# Refining a nanobody against an FeS cluster biogenesis protein

The target is the FeS cluster biogenesis domain-containing protein of Fundicoccus ignavus.

Target sequence: MMELTFTEAAVSALSERHAVNQLSLFYDAGTEVCACANSGVFRLIANDNNDPYDTIIDTNLGQVKAQGWAMIYLDAHNVIDYSSDRHSFVLKSERGFLNLNLSLKVLPNETVASK

Starting nanobody, numbered sequentially: QVQLVETGGGLVQAGGSLRLSCAASGNLPSSYVRGWFRQAPGKQRELVAAIAPLGQTNYADSVKGRFTISRDNTKGSVYLQMNSLKPEDTAVYYCAAGTSFTSEEAYRYWGRGTQVTVSS

Structure prediction before any mutation:
């Protein structure tokens, strides 16, 4: 089973941003134009109530939704950390850094929208 | 060193309730998941409930709606409130802490277990 773990620094950073629910690891397959063909980037999304995800990653923060086809871009042991020097999350693995600037997008809390 | 200690087990009639407590001592990482497993005689140990550092919970289907896991961040304690108990809930209950929600192999620290017996 592929593993994904958040460091204590990443947990603290998520808590500070109130990004604690319904996490998804979203692979953005890239832009439509530039030399980013075959290149995409992972992003974190919080409060993600969208349902296009077909895979669950079991983490120390709970189950994180993901796109099954994009799992080939991860390694066996993946870690999300927070770098205070970079002011950003980082995604790394046993082979090195997979994304030095892992963005976090916090979507609006949907439970409030009905009123 | 980290130690996990369960309390609250015992004998209870079917339909009754029990509350298990798990105290942690030592330097348990704050990023660890806390969970309850159980093992009935002759069966594999199974996850009953887990709670993540930021509050996400997970329950085995057989206990959903009857059991509630909670944590007290000030004491570092974890609780399992077990309501509407059935004889099939009879097992040794273990508290554990680890790096993943459902994978038993990722739970690094384990208590010694407490017996729960539900009589009909």
């Amino acid at each position: 089973m592929m593993e994904l773990t958040f460091t204590e620094a990443a947990v603290s950073a998520l808590s500070e941003r109130h990004a604690v629910n319904q996490l998804s690891l979203f692979y953005d397959a890239g832009t439509e134009v530039c030399a980013c063909a075959n290149s995409g980037v992972f992003r974190l999304i919080a409060n993600d109530n969208n349902d296009p995800y077909d895979t669950i990653i079991d983490t120390n923060l709970g189950q994180v939704k993901a796109q099954g086809w994009a799992m080939i871009y991860l390694d066996a042991h993946n870690v999300i950390d927070y770098s205070s020097d970079r002011h950003s999350f980082v995604l790394k693995s046993e082979r090195g850094f997979l994304n030095l600037n892992l963005s976090l997008k916090v979507l609006p809390n949907e439970t409030v929208a009905s009123k | 060193q980290v130690q996990l200690v369960e309390t609250g087990g015992g004998l209870v009639q079917a339909g009754g309730s029990l509350r298990l407590s798990c105290a942690a001592s030592g330097n348990l990482p704050s990023s660890y998941v806390r969970g309850w497993f159980r093992q009935a005689p002759g069966k594999q140990r199974e996850l009953v409930a887990a709670i993540a550092p930021l509050g996400q919970t997970n329950y085995a289907d057989s206990v959903k709606g009857r059991f509630t896991i909670s944590r007290d961040n000030t004491k570092g304690s974890v609780y399992l409130q077990m309501n509407s108990l059935k004889p099939e809930d009879t097992a040794v209950y273990y508290c554990a802490a680890g790096t993943s929600f459902t994978s038993e192999e990722a739970y690094r620290y384990w208590g010694r277990g407490t017996q729960v017996t539900v009589s009909s």

All structures and binding effects here are computed predictions, not measurements.

## Design 1

Q: By your best estimate, does P53V in the binder's CDR2 strengthen, weaken or preserve binding?

A: It weakens binding, by this estimate. P53 rests against target L61, whereas the valine variant cannot be placed reliably. In this sequence, proline's rigid ring may help shape the loop. The starting design remains the running best.

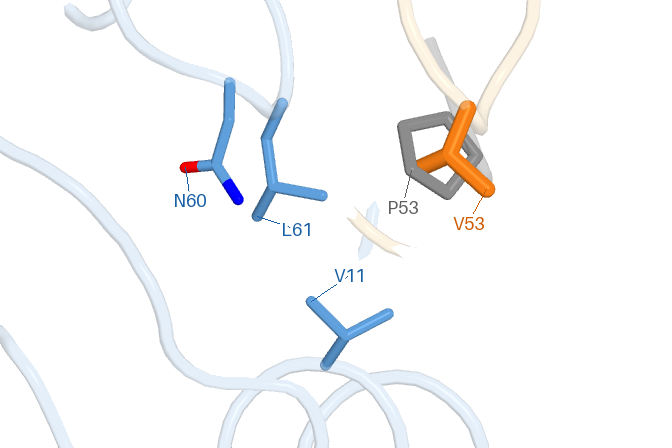
P53V near target V11, N60 and L61, with the old side chain gray, the new one orange and target residues blue. These views use one predicted model apiece and draw its polar contacts as dashes; the text goes by what most predictions agree on, which may be fewer bonds.

## Design 2

Q: Could L54P, next door, boost the binder's affinity?

A: No, predicted affinity falls. L54 lies on a hydrophobic patch of target V11, V20 and L61, and with proline no convincing complex emerges. Proline probably reaches too little of the patch and may distort the backbone. Leucine stays.

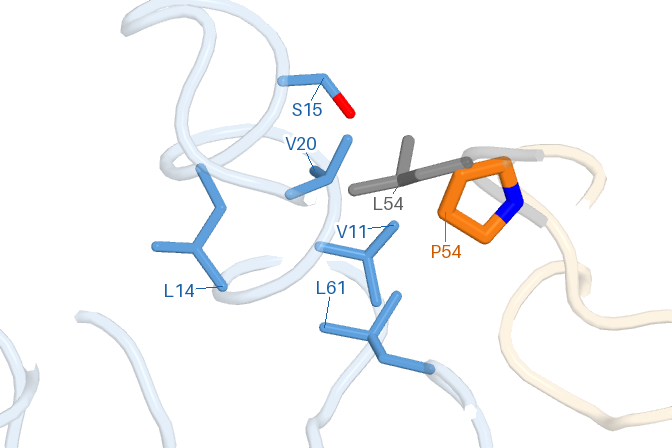
L54P with target V11, V20 and L61.

## Design 3

Q: Does V33I in CDR1 improve complementarity at the interface?

A: No, modelled binding worsens. V33 sits against target N60, while isoleucine leaves the binder's position uncertain. There may be no room for the extra carbon, and valine is retained.

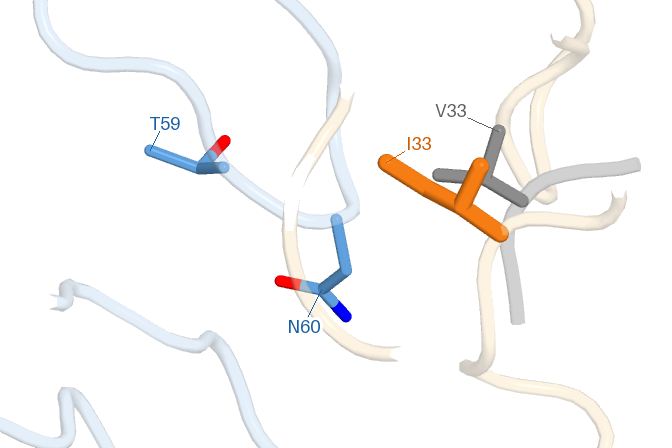
V33I beside target T59 and N60.

## Design 4

Q: Would you expect L54F to strengthen, weaken or preserve binding?

A: It is predicted to strengthen it. Phenylalanine keeps leucine's contacts with target V11, V20 and L61 and adds the helix residues L14 and S15. Binder S31 also meets target V11. The broad ring seems to cover the nonpolar patch more fully, and this becomes the running best.

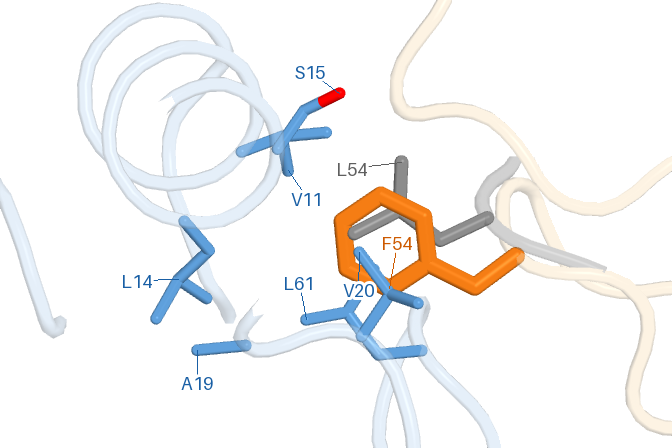
L54F among target V11, L14, S15, V20 and L61.

## Design 5

Q: Could S100T and F101M in CDR3 boost affinity?

A: Yes, computed binding improves. S100 hydrogen-bonds to target D58, whereas T100 only grazes D58 and T59. M101, like phenylalanine, touches target G62 and bonds to D58 through its backbone. Binder S30 loses a backbone hydrogen bond to target E8. These contacts do not explain the gain, and neither replacement can be credited alone. Both carry forward.

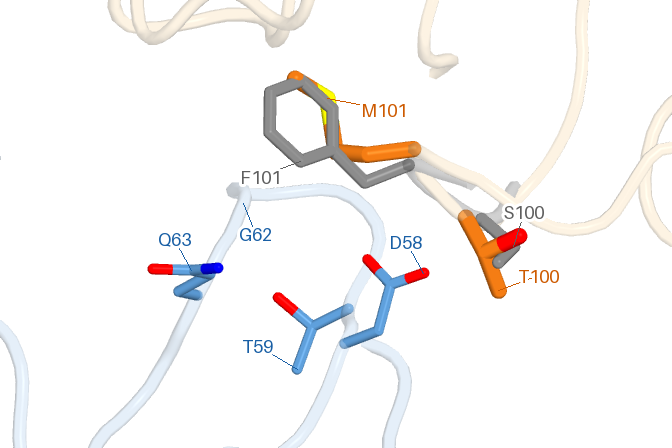
S100T and F101M with target D58, T59 and G62.

## Design 6

Q: Do S30Y, F54M, T99S and S103N improve the fit to the target?

A: No, predicted binding is far worse. Y30 trades serine's hydrogen bond to target E8 for contact with V11. M54 holds target V20 and L61 but lets go of V11, L14 and S15. S99 keeps the backbone bond to target N60, N103 skims target D58 as serine does, and binder T102 gains packing there. The losses at positions 30 and 54 are plausible causes, though neither is isolated. All four are discarded.

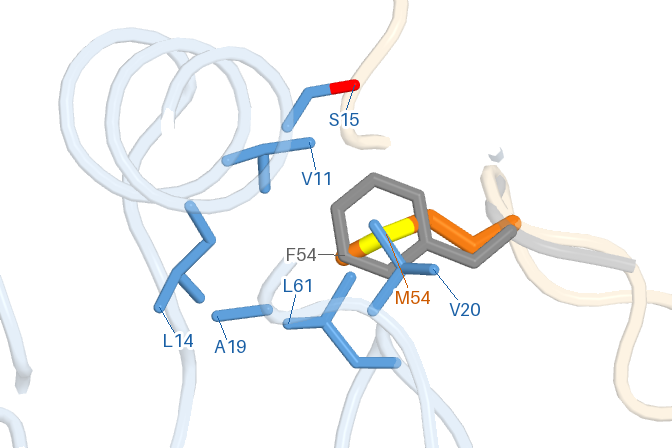
F54M with target V11, L14, S15, V20 and L61.

## Design 7

Q: What is your estimate for F54Y: stronger, weaker or unchanged binding?

A: Much weaker, by this estimate. F54 nestles among target V11, L14, S15, V20 and L61, but the tyrosine variant finds no dependable binding position. The only difference is a hydroxyl, which may be costly to bury or too bulky for this largely nonpolar patch. Phenylalanine stays.

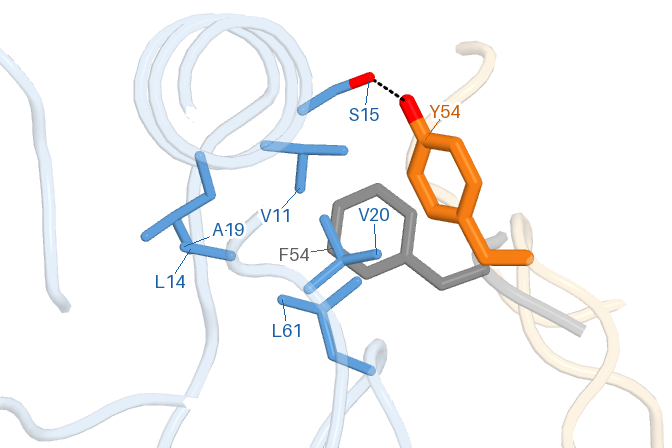
F54Y among target V11, L14, S15, V20 and L61.

## Design 8

Q: Could V33T tighten the binder's hold?

A: No, it is predicted to loosen it. Threonine resembles valine in size, but exchanges packing on target N60 for a hydrogen bond to its backbone. That bond may not repay the cost of stripping water from the hydroxyl. The running best keeps valine.

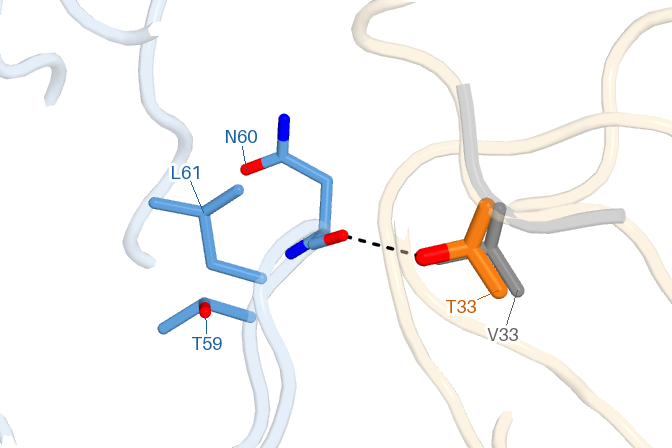
V33T beside target T59, N60 and L61.

## Design 9

Q: Do S30D and S31R make CDR1 more complementary to the target?

A: No, modelled binding worsens sharply. S30 hydrogen-bonds to target E8, while S31 touches E8 and V11 and bonds through its backbone to target N60. The variant yields no trustworthy complex. Aspartate may repel E8, or arginine may crowd a space suited to serine. Neither is kept.

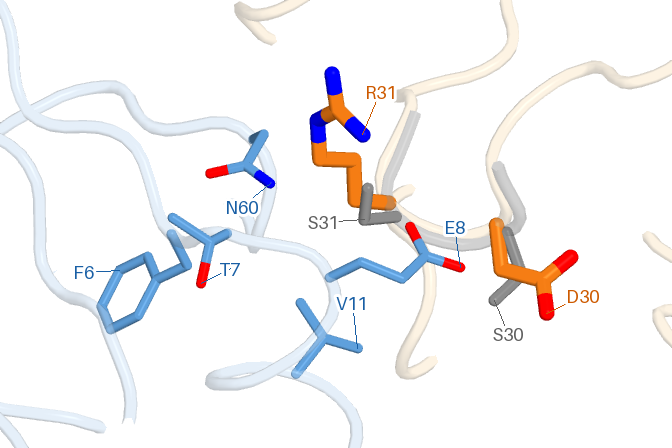
S30D and S31R near target E8, V11 and N60.

## Design 10

Q: Would S31K with F54T strengthen, weaken or preserve binding?

A: The pair greatly weakens predicted binding. Serine's contacts with target E8, V11 and N60 and the ring's hold on the hydrophobic patch give way to an uncertain arrangement. Lysine may be too long and threonine too small and polar, but their effects cannot be separated. Both are dropped.

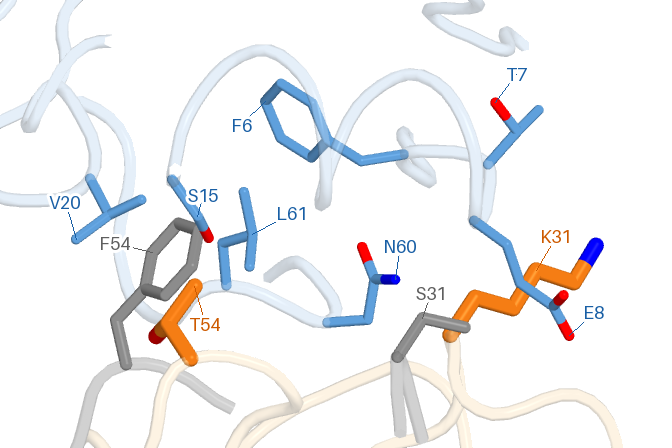
S31K and F54T with target E8, S15, V20, N60 and L61.

## Design 11

Q: Could M101A boost affinity for the target?

A: No, expected affinity drops. Alanine preserves the backbone hydrogen bond to target D58 but no longer reaches G62. Although binder T102 gains packing on D58, a longer side chain at 101 appears useful. Methionine remains.

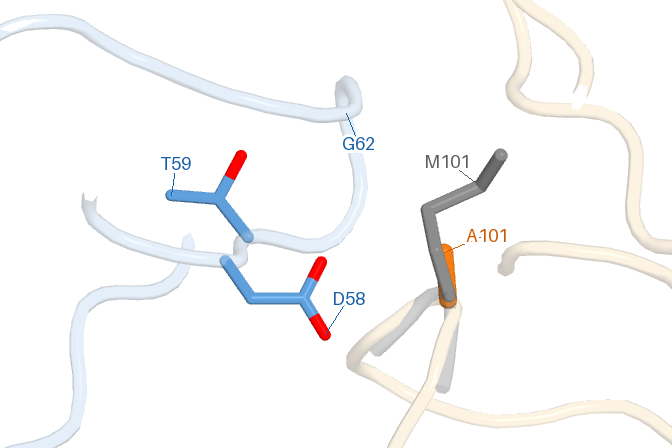
M101A with target D58, T59 and G62.

## Design 12

Q: Do P53V, T99S, M101R and T102E improve complementarity?

A: No, computed binding worsens. V53 adds packing on target V11 and N60 and a backbone bond with N60. S99 adds a hydrogen bond to target E3, and R101 a salt bridge to target D58. However, E102 gives up threonine's side-chain bond to D58 and puts a negative charge beside it. Binder S31 and F54 also lose target V11 and S15, respectively. Repulsion may outweigh the gains, and the set is rejected.

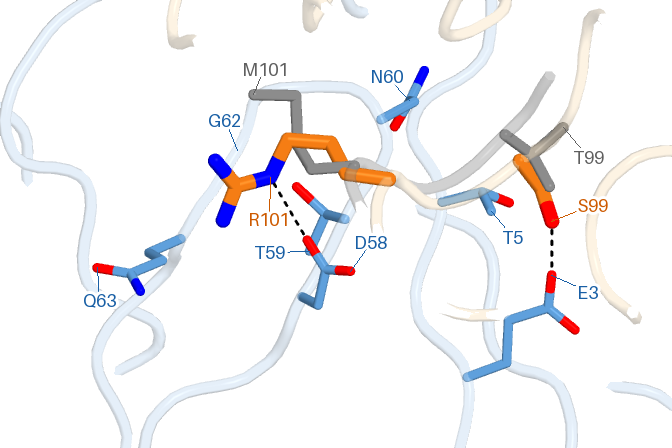
M101R and T99S with target E3, D58, N60 and G62.

## Design 13

Q: By your estimate, does T100H strengthen, weaken or preserve binding?

A: It roughly preserves it, by this estimate. T100 only brushes target D58 and T59. Histidine lies against both, reaches target E3, and hydrogen-bonds to the target backbone at L4 and D58. The cost of burying a polar ring may offset these additions. Threonine stays in the running best.

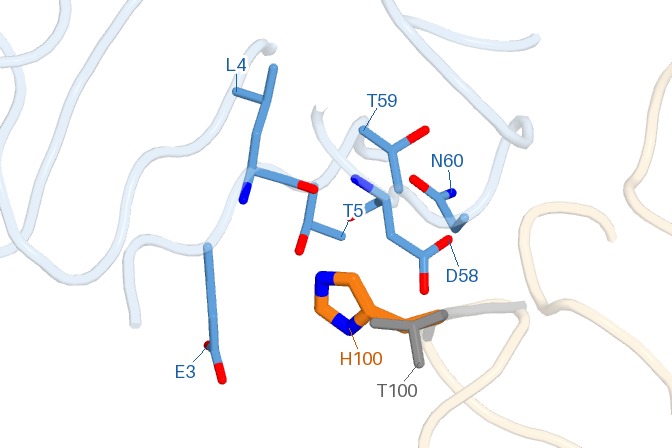
T100H with target E3, L4, D58 and T59.

## Design 14

Q: Could P29S, P53V, Q56E and T99R together boost affinity?

A: Yes, predicted affinity rises. S29 hydrogen-bonds to target E8, which proline hardly reaches. V53 keeps target L61, adds V11 and N60, and bonds backbone to backbone with N60. E56 preserves glutamine's contacts with target G62 and Q63. R99 retains its backbone bond to N60, lies along target E3 and T5, and forms a salt bridge with E3. Binder T100 settles onto target T59, while S31 and F54 lose target V11 and S15, respectively.

Pairing a hydroxyl and a positive charge with the target's glutamates plausibly helps. P53V is unfavorable alone in design 1, so it may depend on context or simply be carried by the others. All four enter the running best.

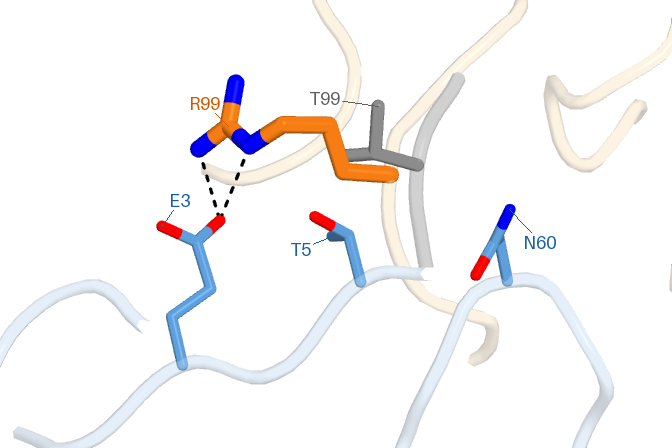
T99R with target E3, T5 and N60.

## Design 15

Q: Do S31H, A52N, E56T and T100S improve the interface?

A: No, modelled binding is far worse. In the running best, S31 meets target E8 and N60, A52 meets L61, E56 meets G62 and Q63, and T100 meets D58 and T59. The variant cannot be positioned with confidence. Larger residues at 31 and 52 may crowd the interface, though no single cause is established. None is adopted.

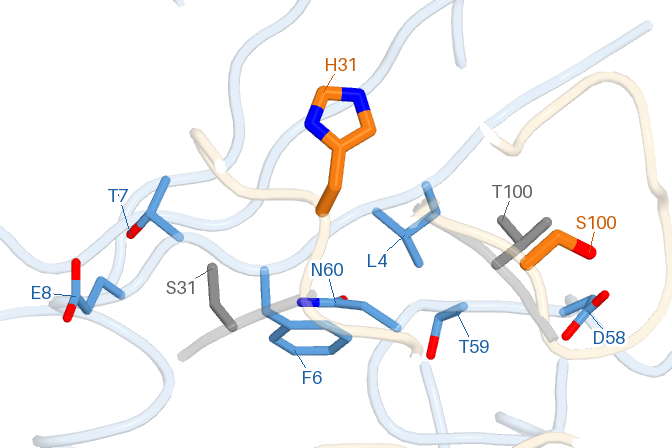
T100S and S31H, laid onto the earlier design's pose, with target E8, D58, T59 and N60.

## Design 16

Q: Would you expect R108D in CDR3 to strengthen, weaken or preserve binding?

A: It strengthens binding, by this estimate. Neither residue makes steady contact with the target, and binder R99 loses its packing on target T5, so the contacts do not explain the gain. An indirect effect on loop shape is possible. The replacement is kept.

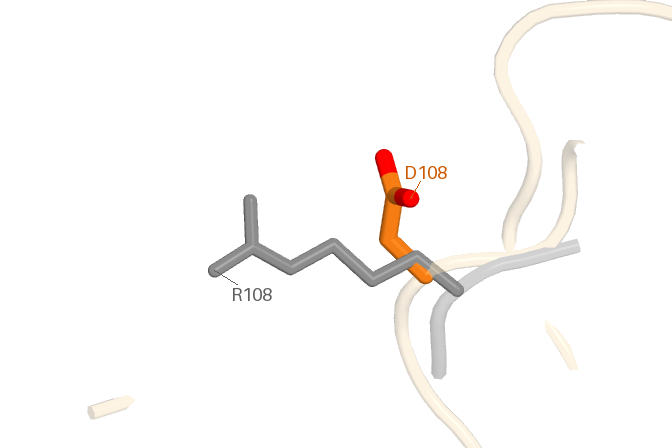
R108D, with no target residue close enough to draw.

## What this target wants from a binder

Design 16 is the overall best, with a confidently modelled interface and far better predicted binding than the start. It carries P29S, P53V, L54F, Q56E, T99R, S100T, F101M and R108D.

Final sequence: QVQLVETGGGLVQAGGSLRLSCAASGNLSSSYVRGWFRQAPGKQRELVAAIAVFGETNYADSVKGRFTISRDNTKGSVYLQMNSLKPEDTAVYYCAAGRTMTSEEAYDYWGRGTQVTVSS

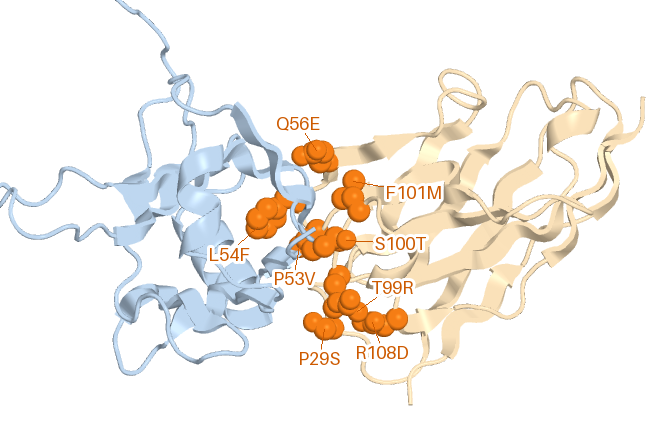
The final complex, with the target pale blue, the binder pale orange and side chains that differ from the start as orange spheres.

The predictions favor a nonpolar CDR2 surface, with phenylalanine at 54 covering target V11, L14, V20 and L61, and A52 and V53 alongside it on L61. In CDR1 they favor small serines at 29 to 31 around target E8, and valine at 33 against target N60.

CDR3 holds target D58 to N60 through backbone hydrogen bonds. The favored combination has arginine at 99 facing target E3, a long side chain such as methionine at 101, and threonine at 102 bonding to D58. Position 100 accepts threonine or histidine, and aspartate is preferred to arginine at 108. Support for S29, V53, E56 and R99 comes only from their joint introduction.

The predictions argue against proline or tyrosine at 54, isoleucine or threonine at 33, and alanine at 101. Less directly, they discourage bulky residues at 31 and acidic ones at 30 or 102, beside target E8 and D58.